# Shaping a minibinder for a DUF190 protein

An arginine sits in a loop of this target, right after a glycine and a proline, offering both a positive charge and a long flank to lean on. The target is a DUF190 domain-containing protein from a Verrucomicrobiota bacterium, and our binder is a helical protein of 90 residues. Nothing here has been made or assayed: structures and outcomes alike are computed.

Target: MELIENAKRLRILVCEHDHIGPRPLSETIVLKAKELGLSGASVFKGTMGFGGRNHLHRKDVFRLSSDRPVVIELTDSEELIERLLPFIDEFVEGGLVTIEDVTILHRQHCRHSDLVNSN

Starting binder: VSLEELREANAALDASPEETMASTDIEANQQRYRDLIREYEAYLAEAEADGADDEGDEAEERARLIERIRQWVEFYKRLVDFNERMAAAQ

The two are predicted to dock like this:
Amino acid sequence: MELIENAKRLRILVCEHDHIGPRPLSETIVLKAKELGLSGASVFKGTMGFGGRNHLHRKDVFRLSSDRPVVIELTDSEELIERLLPFIDEFVEGGLVTIEDVTILHRQHCRHSDLVNSN
Amino acid sequence: VSLEELREANAALDASPEETMASTDIEANQQRYRDLIREYEAYLAEAEADGADDEGDEAEERARLIERIRQWVEFYKRLVDFNERMAAAQ
Repeated sequence: MELIENAKRLRILVCEHDHIGPRPLSETIVLKAKELGLSGASVFKGTMGFGGRNHLHRKDVFRLSSDRPVVIELTDSEELIERLLPFIDEFVEGGLVTIEDVTILHRQHCRHSDLVNSN
Repeated sequence: VSLEELREANAALDASPEETMASTDIEANQQRYRDLIREYEAYLAEAEADGADDEGDEAEERARLIERIRQWVEFYKRLVDFNERMAAAQ
């Protein structure tokens, strides 16, 4: 078991159909995190929610129809999370971004016994 | 450039991010992004010069497909620019 006491958990709350160009914002963030070497990212879809009325009040009508909230969650060392923050700052214009301190008690590493040639 | 070719180009671009951004070798990924930019800028120039005379729904679909490819090119340009600025800051 590897203990990481100065880890961070990053949560990015956006809308499911938020996008950069033709690509969903959530997918962009996940793939960027992978490119930067983060060990994982998860996307959770909410069933219903609201937000964002403070910034672009005028354009939210079609967002109220079927645009579900999604949370992208990334937990990793402070160093890796901090590599991602400039990307989030530049490419995520709406939504809510929070960061919190966590201690990682268990993180699976790939070892020779972890070869998953399972029958 | 036919409508079917535009559909195929869009399908290829929709599939690209999982393949091009999967590596942790950012410089190799940068080269893949630059290659995509060069390829599809040339493709857009050809598609726009072609001036196909589709009408009605096909003209609307053609315009939408071309604009989507342009959005992909801008997306990769933003990634390249971001990564270059990050590398320069080190």

That arginine is target R23, in the I20–R23 loop. The site also includes a helical stretch carrying target E27, L31, K32 and E35, and another carrying P86, F87, E90 and F91.

Every swap is in the binder. Each mutant is built on the current lead and compared with it, beginning with the starting design.

## R78→P

Problem: Is predicted binding worse or better with R78→P?

Solution: Far worse. In helix 3, arginine rests against target F91. Proline touches target F91 and I20, but the pose shifts, and binder I26, N29 and Y33 lose their contacts with target E35. Proline lacks a backbone NH, so it probably distorts the helix.

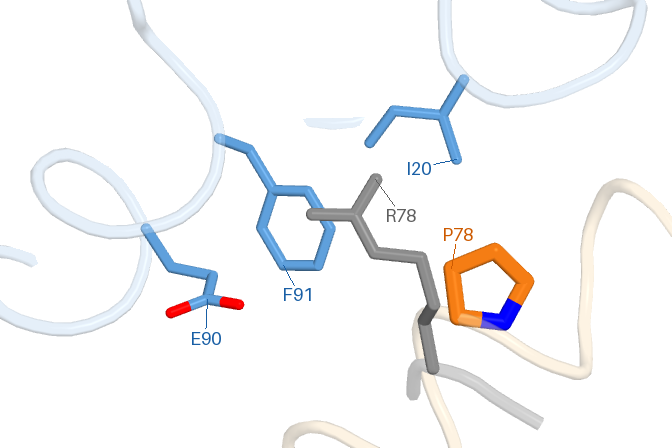
R78→P near target I20, E90 and F91, with the old side chain gray, the new one orange and target residues blue. The close-ups each come from a single predicted structure, whose polar contacts are dashed; the description keeps to bonds found in a majority of the models.

## P17→V, N29→Q and Y33→R

Problem: What do P17→V, N29→Q and Y33→R do to predicted affinity?

Solution: They lower it. In helix 2, R33 replaces a hydrogen bond to target E35 with a salt bridge, but Q29 loses asparagine's hydrogen bond to that glutamate. In helix 1, V17 only grazes target R23, where proline sat snugly. No single swap can be blamed.

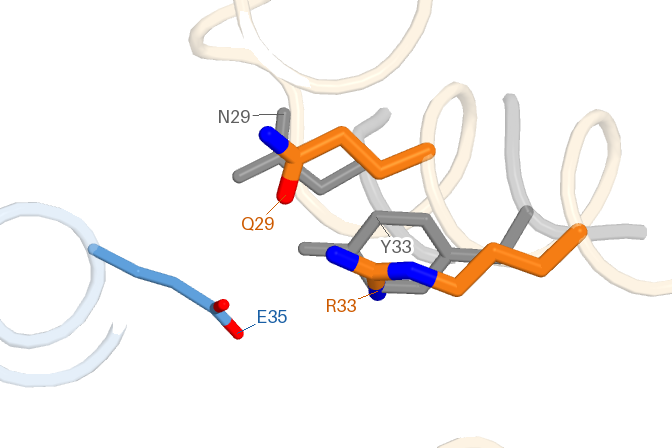
N29→Q and Y33→R beside target E35.

## R78→A

Problem: Does modelled binding survive R78→A intact?

Solution: No, it weakens. Alanine still touches target F91, so the contacts alone don't explain the drop. Arginine's long chain may cover the ring better than alanine or proline can.

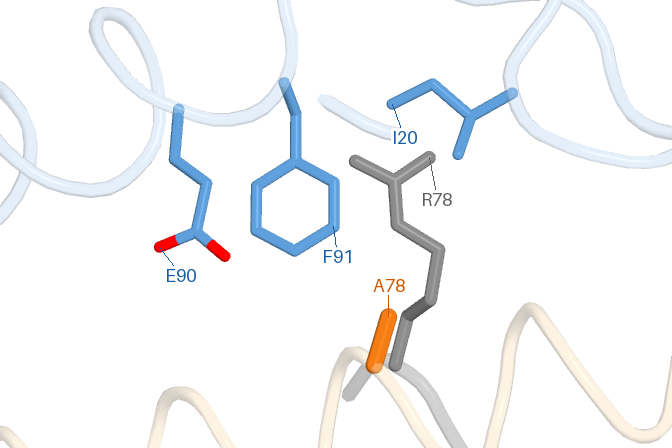
R78→A near target I20, E90 and F91.

## R68→L

Problem: Can I order R68→L without worrying about losing binding?

Solution: Yes, binding is predicted to hold steady. Leucine gives up arginine's contact with target P22, suggesting that this helix 3 contact contributes little. The lead keeps R68.

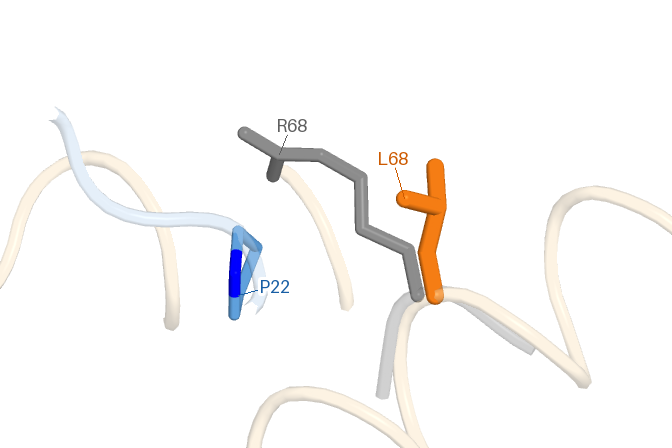
R68→L beside target P22.

## Y33→R

Problem: Is predicted binding worse or better with Y33→R alone?

Solution: Better. The hydrogen bond to target E35 becomes a salt bridge, and pairing opposite charges plausibly outweighs binder L79 slipping off target F87. The earlier triple's loss therefore seems to involve its other swaps. This mutant becomes the current lead.

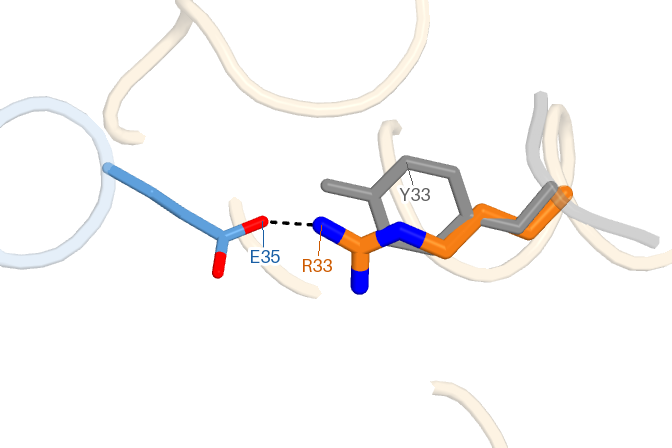
Y33→R beside target E35.

## F82→Y

Problem: What does F82→Y do to predicted affinity?

Solution: It leaves it about unchanged. Either ring in helix 3 nestles among target P86, F87, E90 and F91. Tyrosine adds a hydrogen bond to the backbone of target F87, perhaps only repaying the cost of taking its hydroxyl out of water. F82 stays.

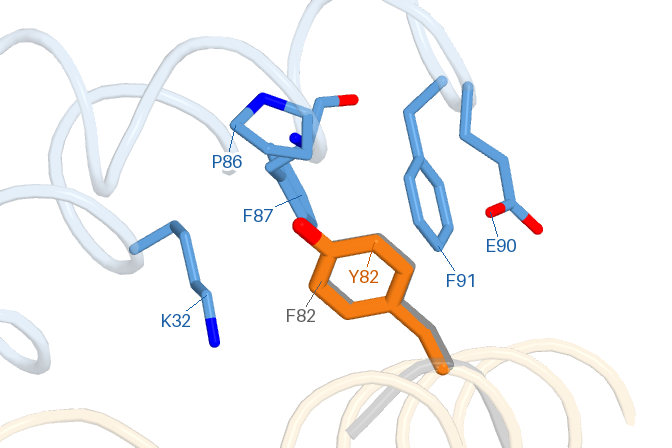
F82→Y among target K32, P86, F87, E90 and F91.

## F75→M

Problem: Does modelled binding survive F75→M intact?

Solution: Yes, and it improves. This helix 3 position goes from touching target I20 and T28 to touching I20 and R23. Binder E18 gains a salt bridge to target R23 and binder L79 reaches target F87 and F91, though binder M21 leaves target L31 and K32. Flexible methionine may fit the loop better than a rigid ring. It joins the lead.

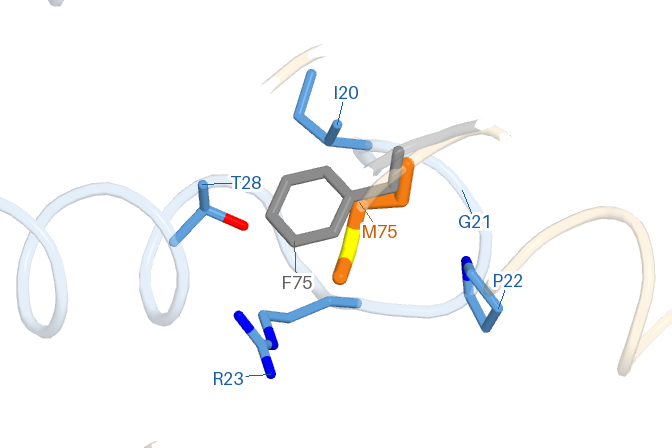
F75→M near the target's I20–R23 loop and T28.

## P17→V

Problem: Can I order P17→V without worrying about losing binding?

Solution: No, binding is predicted to drop. Proline has no stable target contact in this lead, and valine merely brushes target R23. Binder M21 and T24 gain contacts around target K34, but binder E18 loses its salt bridge to target R23, which may be the greater cost.

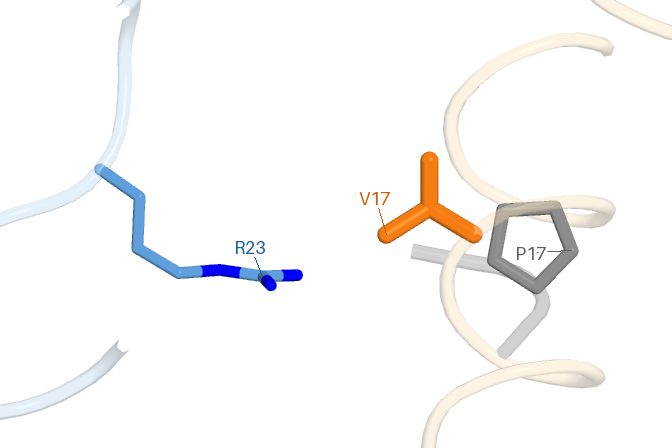
P17→V beside target R23.

## E18→D, R33→Y and R68→E

Problem: Is predicted binding worse or better with E18→D, R33→Y and R68→E?

Solution: Worse. The shorter D18 in helix 1 loses the salt bridge to target R23, and Y33 loses the one to target E35. E68 still meets target P22. The missing charge pairs are a likely cause, though their shares can't be separated.

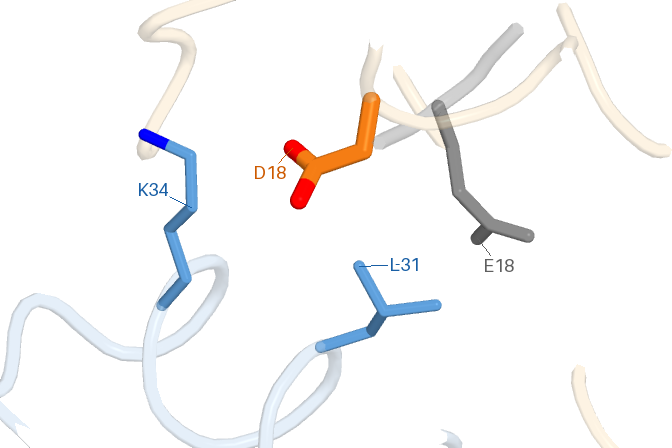
E18→D near target L31 and K34, with the old binder laid onto the new pose.

## E19→V

Problem: What does E19→V do to predicted affinity?

Solution: It leaves it much the same. Valine keeps this helix 1 position against target L31 and removes a negative charge near target E27. That repulsion is apparently mild, and the lead keeps E19.

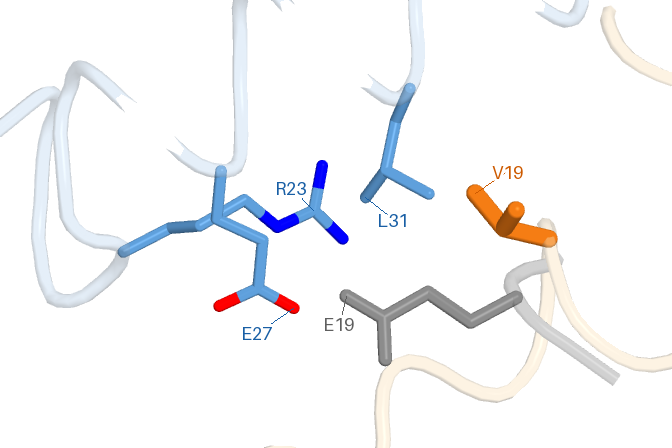
E19→V near target R23, E27 and L31.

## P17→V, M21→F and W72→Y

Problem: Does modelled binding survive P17→V, M21→F and W72→Y intact?

Solution: Yes, and it improves. Positions 17 and 21 in helix 1 go from no stable contact to V17 lying against target R23 and F21 spanning target L31, K32 and E35. In helix 3, Y72 keeps tryptophan's contacts with target P22 and R23 and adds a hydrogen bond to R23. Binder D14 takes over the salt bridge to that arginine from binder E18.

All three swaps enter the lead and share the credit. Since P17→V alone fares worse, its effect may depend on its neighbours.

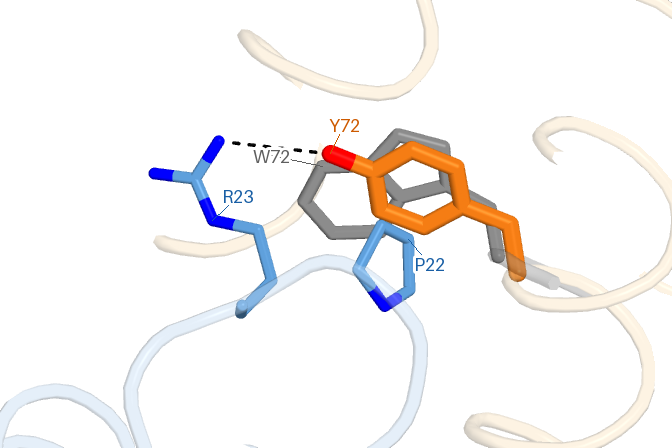
W72→Y beside target P22 and R23.

## R33→F, Y72→I and R85→M

Problem: Can I order R33→F, Y72→I and R85→M without worrying about losing binding?

Solution: No, predicted binding falls sharply. The modelled placement is too uncertain to read new contacts from. These nonpolar side chains cannot supply R33's salt bridge to target E35, Y72's hydrogen bond to target R23 or R85's salt bridge from helix 3 to target E90. Losing them together may leave the binder poorly anchored.

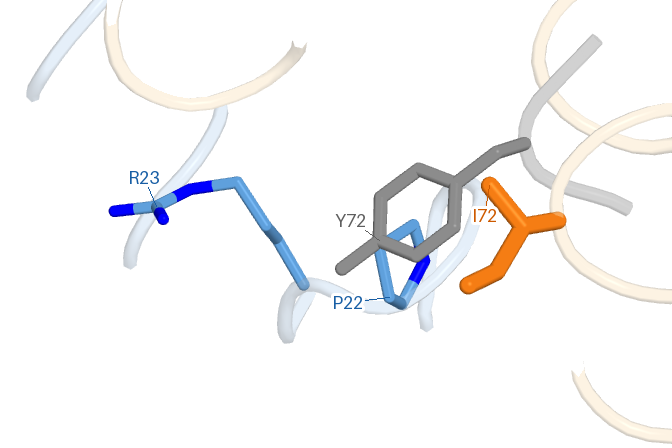
Y72→I with target P22 and R23.

## D14→E

Problem: Is predicted binding worse or better with D14→E?

Solution: Neither; it is essentially unchanged. Both acids reach from helix 1 to form a salt bridge with target R23. Binder Y72's hydrogen bond to that arginine and binder L79's contact with target F91 disappear at no clear cost. D14 stays.

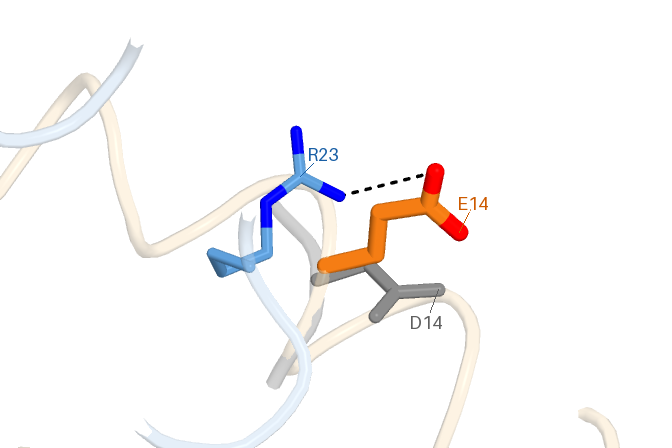
D14→E beside target R23.

## T24→I

Problem: What does T24→I do to predicted affinity?

Solution: It leaves it roughly unchanged. From this binder loop, both residues only skim target K34 and E35, so a greasier side chain probably has little to bury. T24 stays.

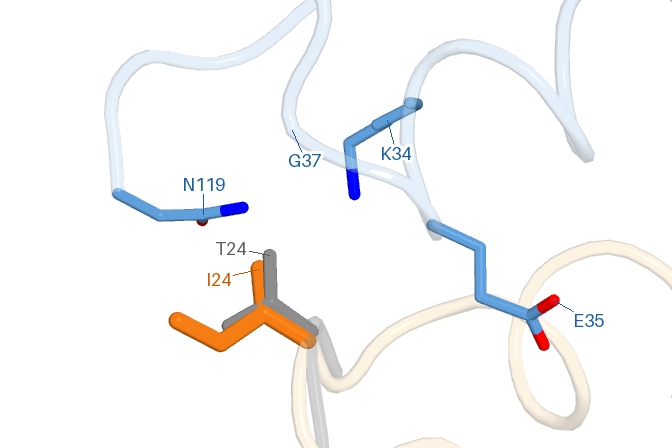
T24→I near target K34, E35 and G37.

## L79→M

Problem: Does modelled binding survive L79→M intact?

Solution: Yes, about intact. Leucine in helix 3 sits against target F87 and F91, while methionine makes only glancing contact with target I20, T28 and F91. Close packing here seems dispensable, but with no gain the lead keeps L79.

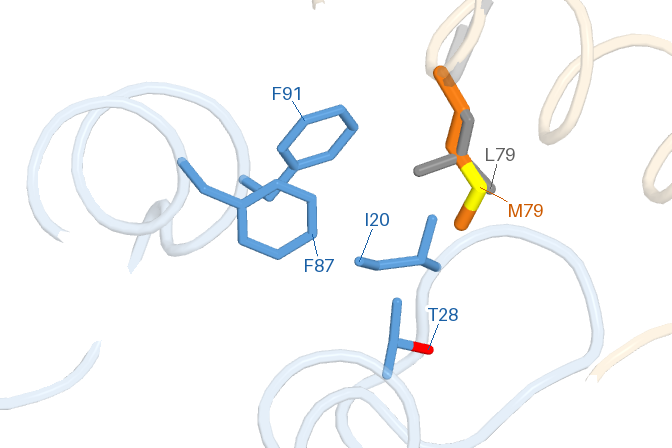
L79→M among target I20, T28, F87 and F91.

## F21→R

Problem: Can I order F21→R without worrying about losing binding?

Solution: No, expect a large drop. Arginine keeps target L31 and forms a salt bridge with target E27, but leaves target K32 and E35 and brings positive charge near target R23. Binder D14 and V17 both lose hold of that arginine. The new charge pair seems a poor trade for the ring's broad contact.

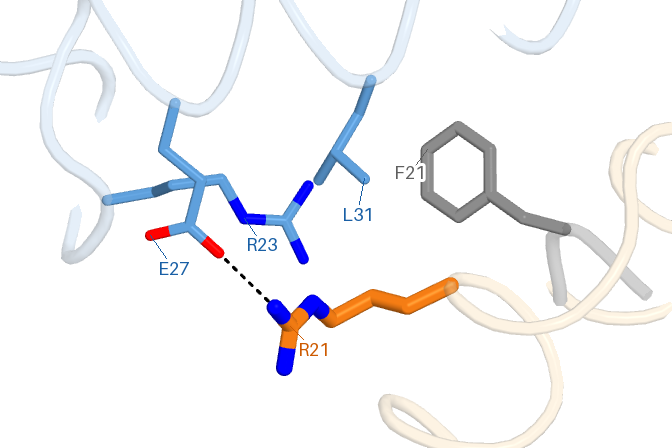
F21→R near target R23, E27 and L31, with the old binder laid onto the new pose.

## F21→R, S23→Y and N29→S

Problem: Is predicted binding worse or better with F21→R, S23→Y and N29→S?

Solution: Worse. R21 touches target L31 and makes a backbone hydrogen bond with target K34, but again abandons K32 and E35. Binder loop residue 23 loses its faint touch on target E35, and S29 loses asparagine's hydrogen bond to it. The result fits a preference for the ring at 21, though the other swaps may contribute.

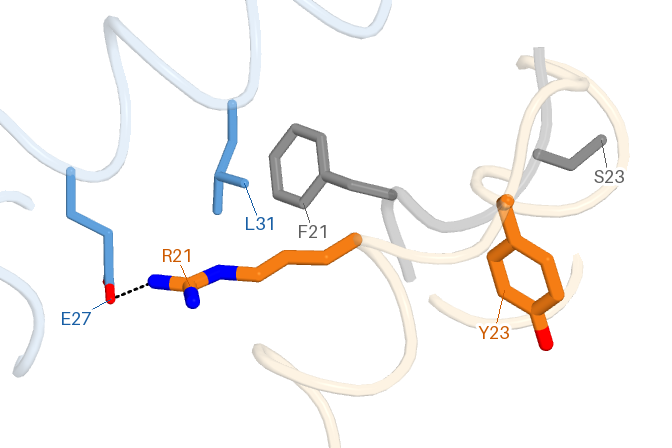
F21→R and S23→Y near target E27 and L31, with the old binder laid onto the new pose.

## F82→N

Problem: What does F82→N do to predicted affinity?

Solution: It lowers it. Asparagine keeps target E90 and F91 but loses P86 and F87, and binder N83's hydrogen bond to target K32 goes too. Since tyrosine is tolerated, this largely nonpolar patch appears to want a big ring.

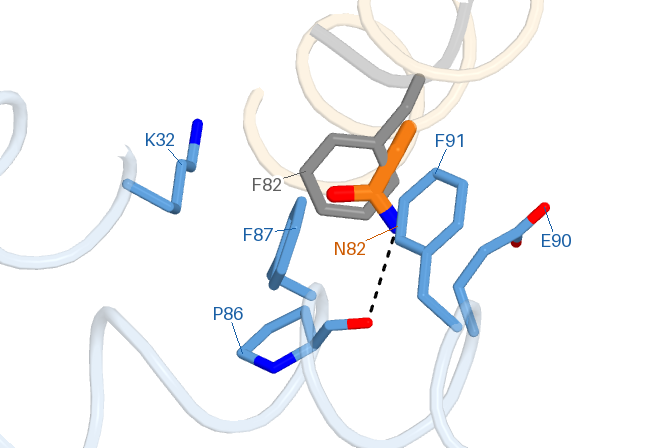
F82→N among target K32, P86, F87, E90 and F91.

## What this target wants

The best design carries P17→V, M21→F, Y33→R, W72→Y and F75→M. Its predicted binding is far better than the start's, and its interface is modelled with confidence.

Final binder: VSLEELREANAALDASVEETFASTDIEANQQRRRDLIREYEAYLAEAEADGADDEGDEAEERARLIERIRQYVEMYKRLVDFNERMAAAQ

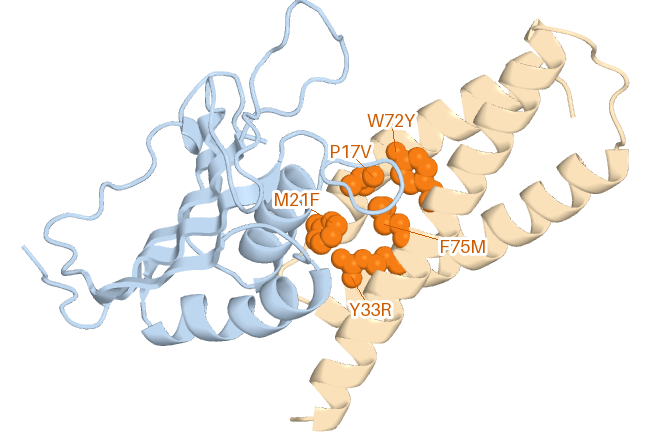
The final complex, with the target pale blue, the binder pale orange and side chains that differ from the start as orange spheres.

At target E35, the predictions favor arginine at binder position 33. N29 adds a hydrogen bond there, though it is never changed alone. Around target R23, they favor methionine at 75 over phenylalanine, and either acid serves at 14. V17 and Y72 also meet that arginine, but their support comes only as a package with F21.

Elsewhere, the predictions favor a ring at 21 across target L31 and K32, an aromatic at 82 against target P86, F87 and F91, and the long R78 beside target F91. Binder positions 19, 24, 68 and 79 tolerate the single swaps tried.

They argue against proline or alanine at 78, arginine at 21, a small polar residue at 82, and stripping the polar partners of target R23, E35 and E90 all at once.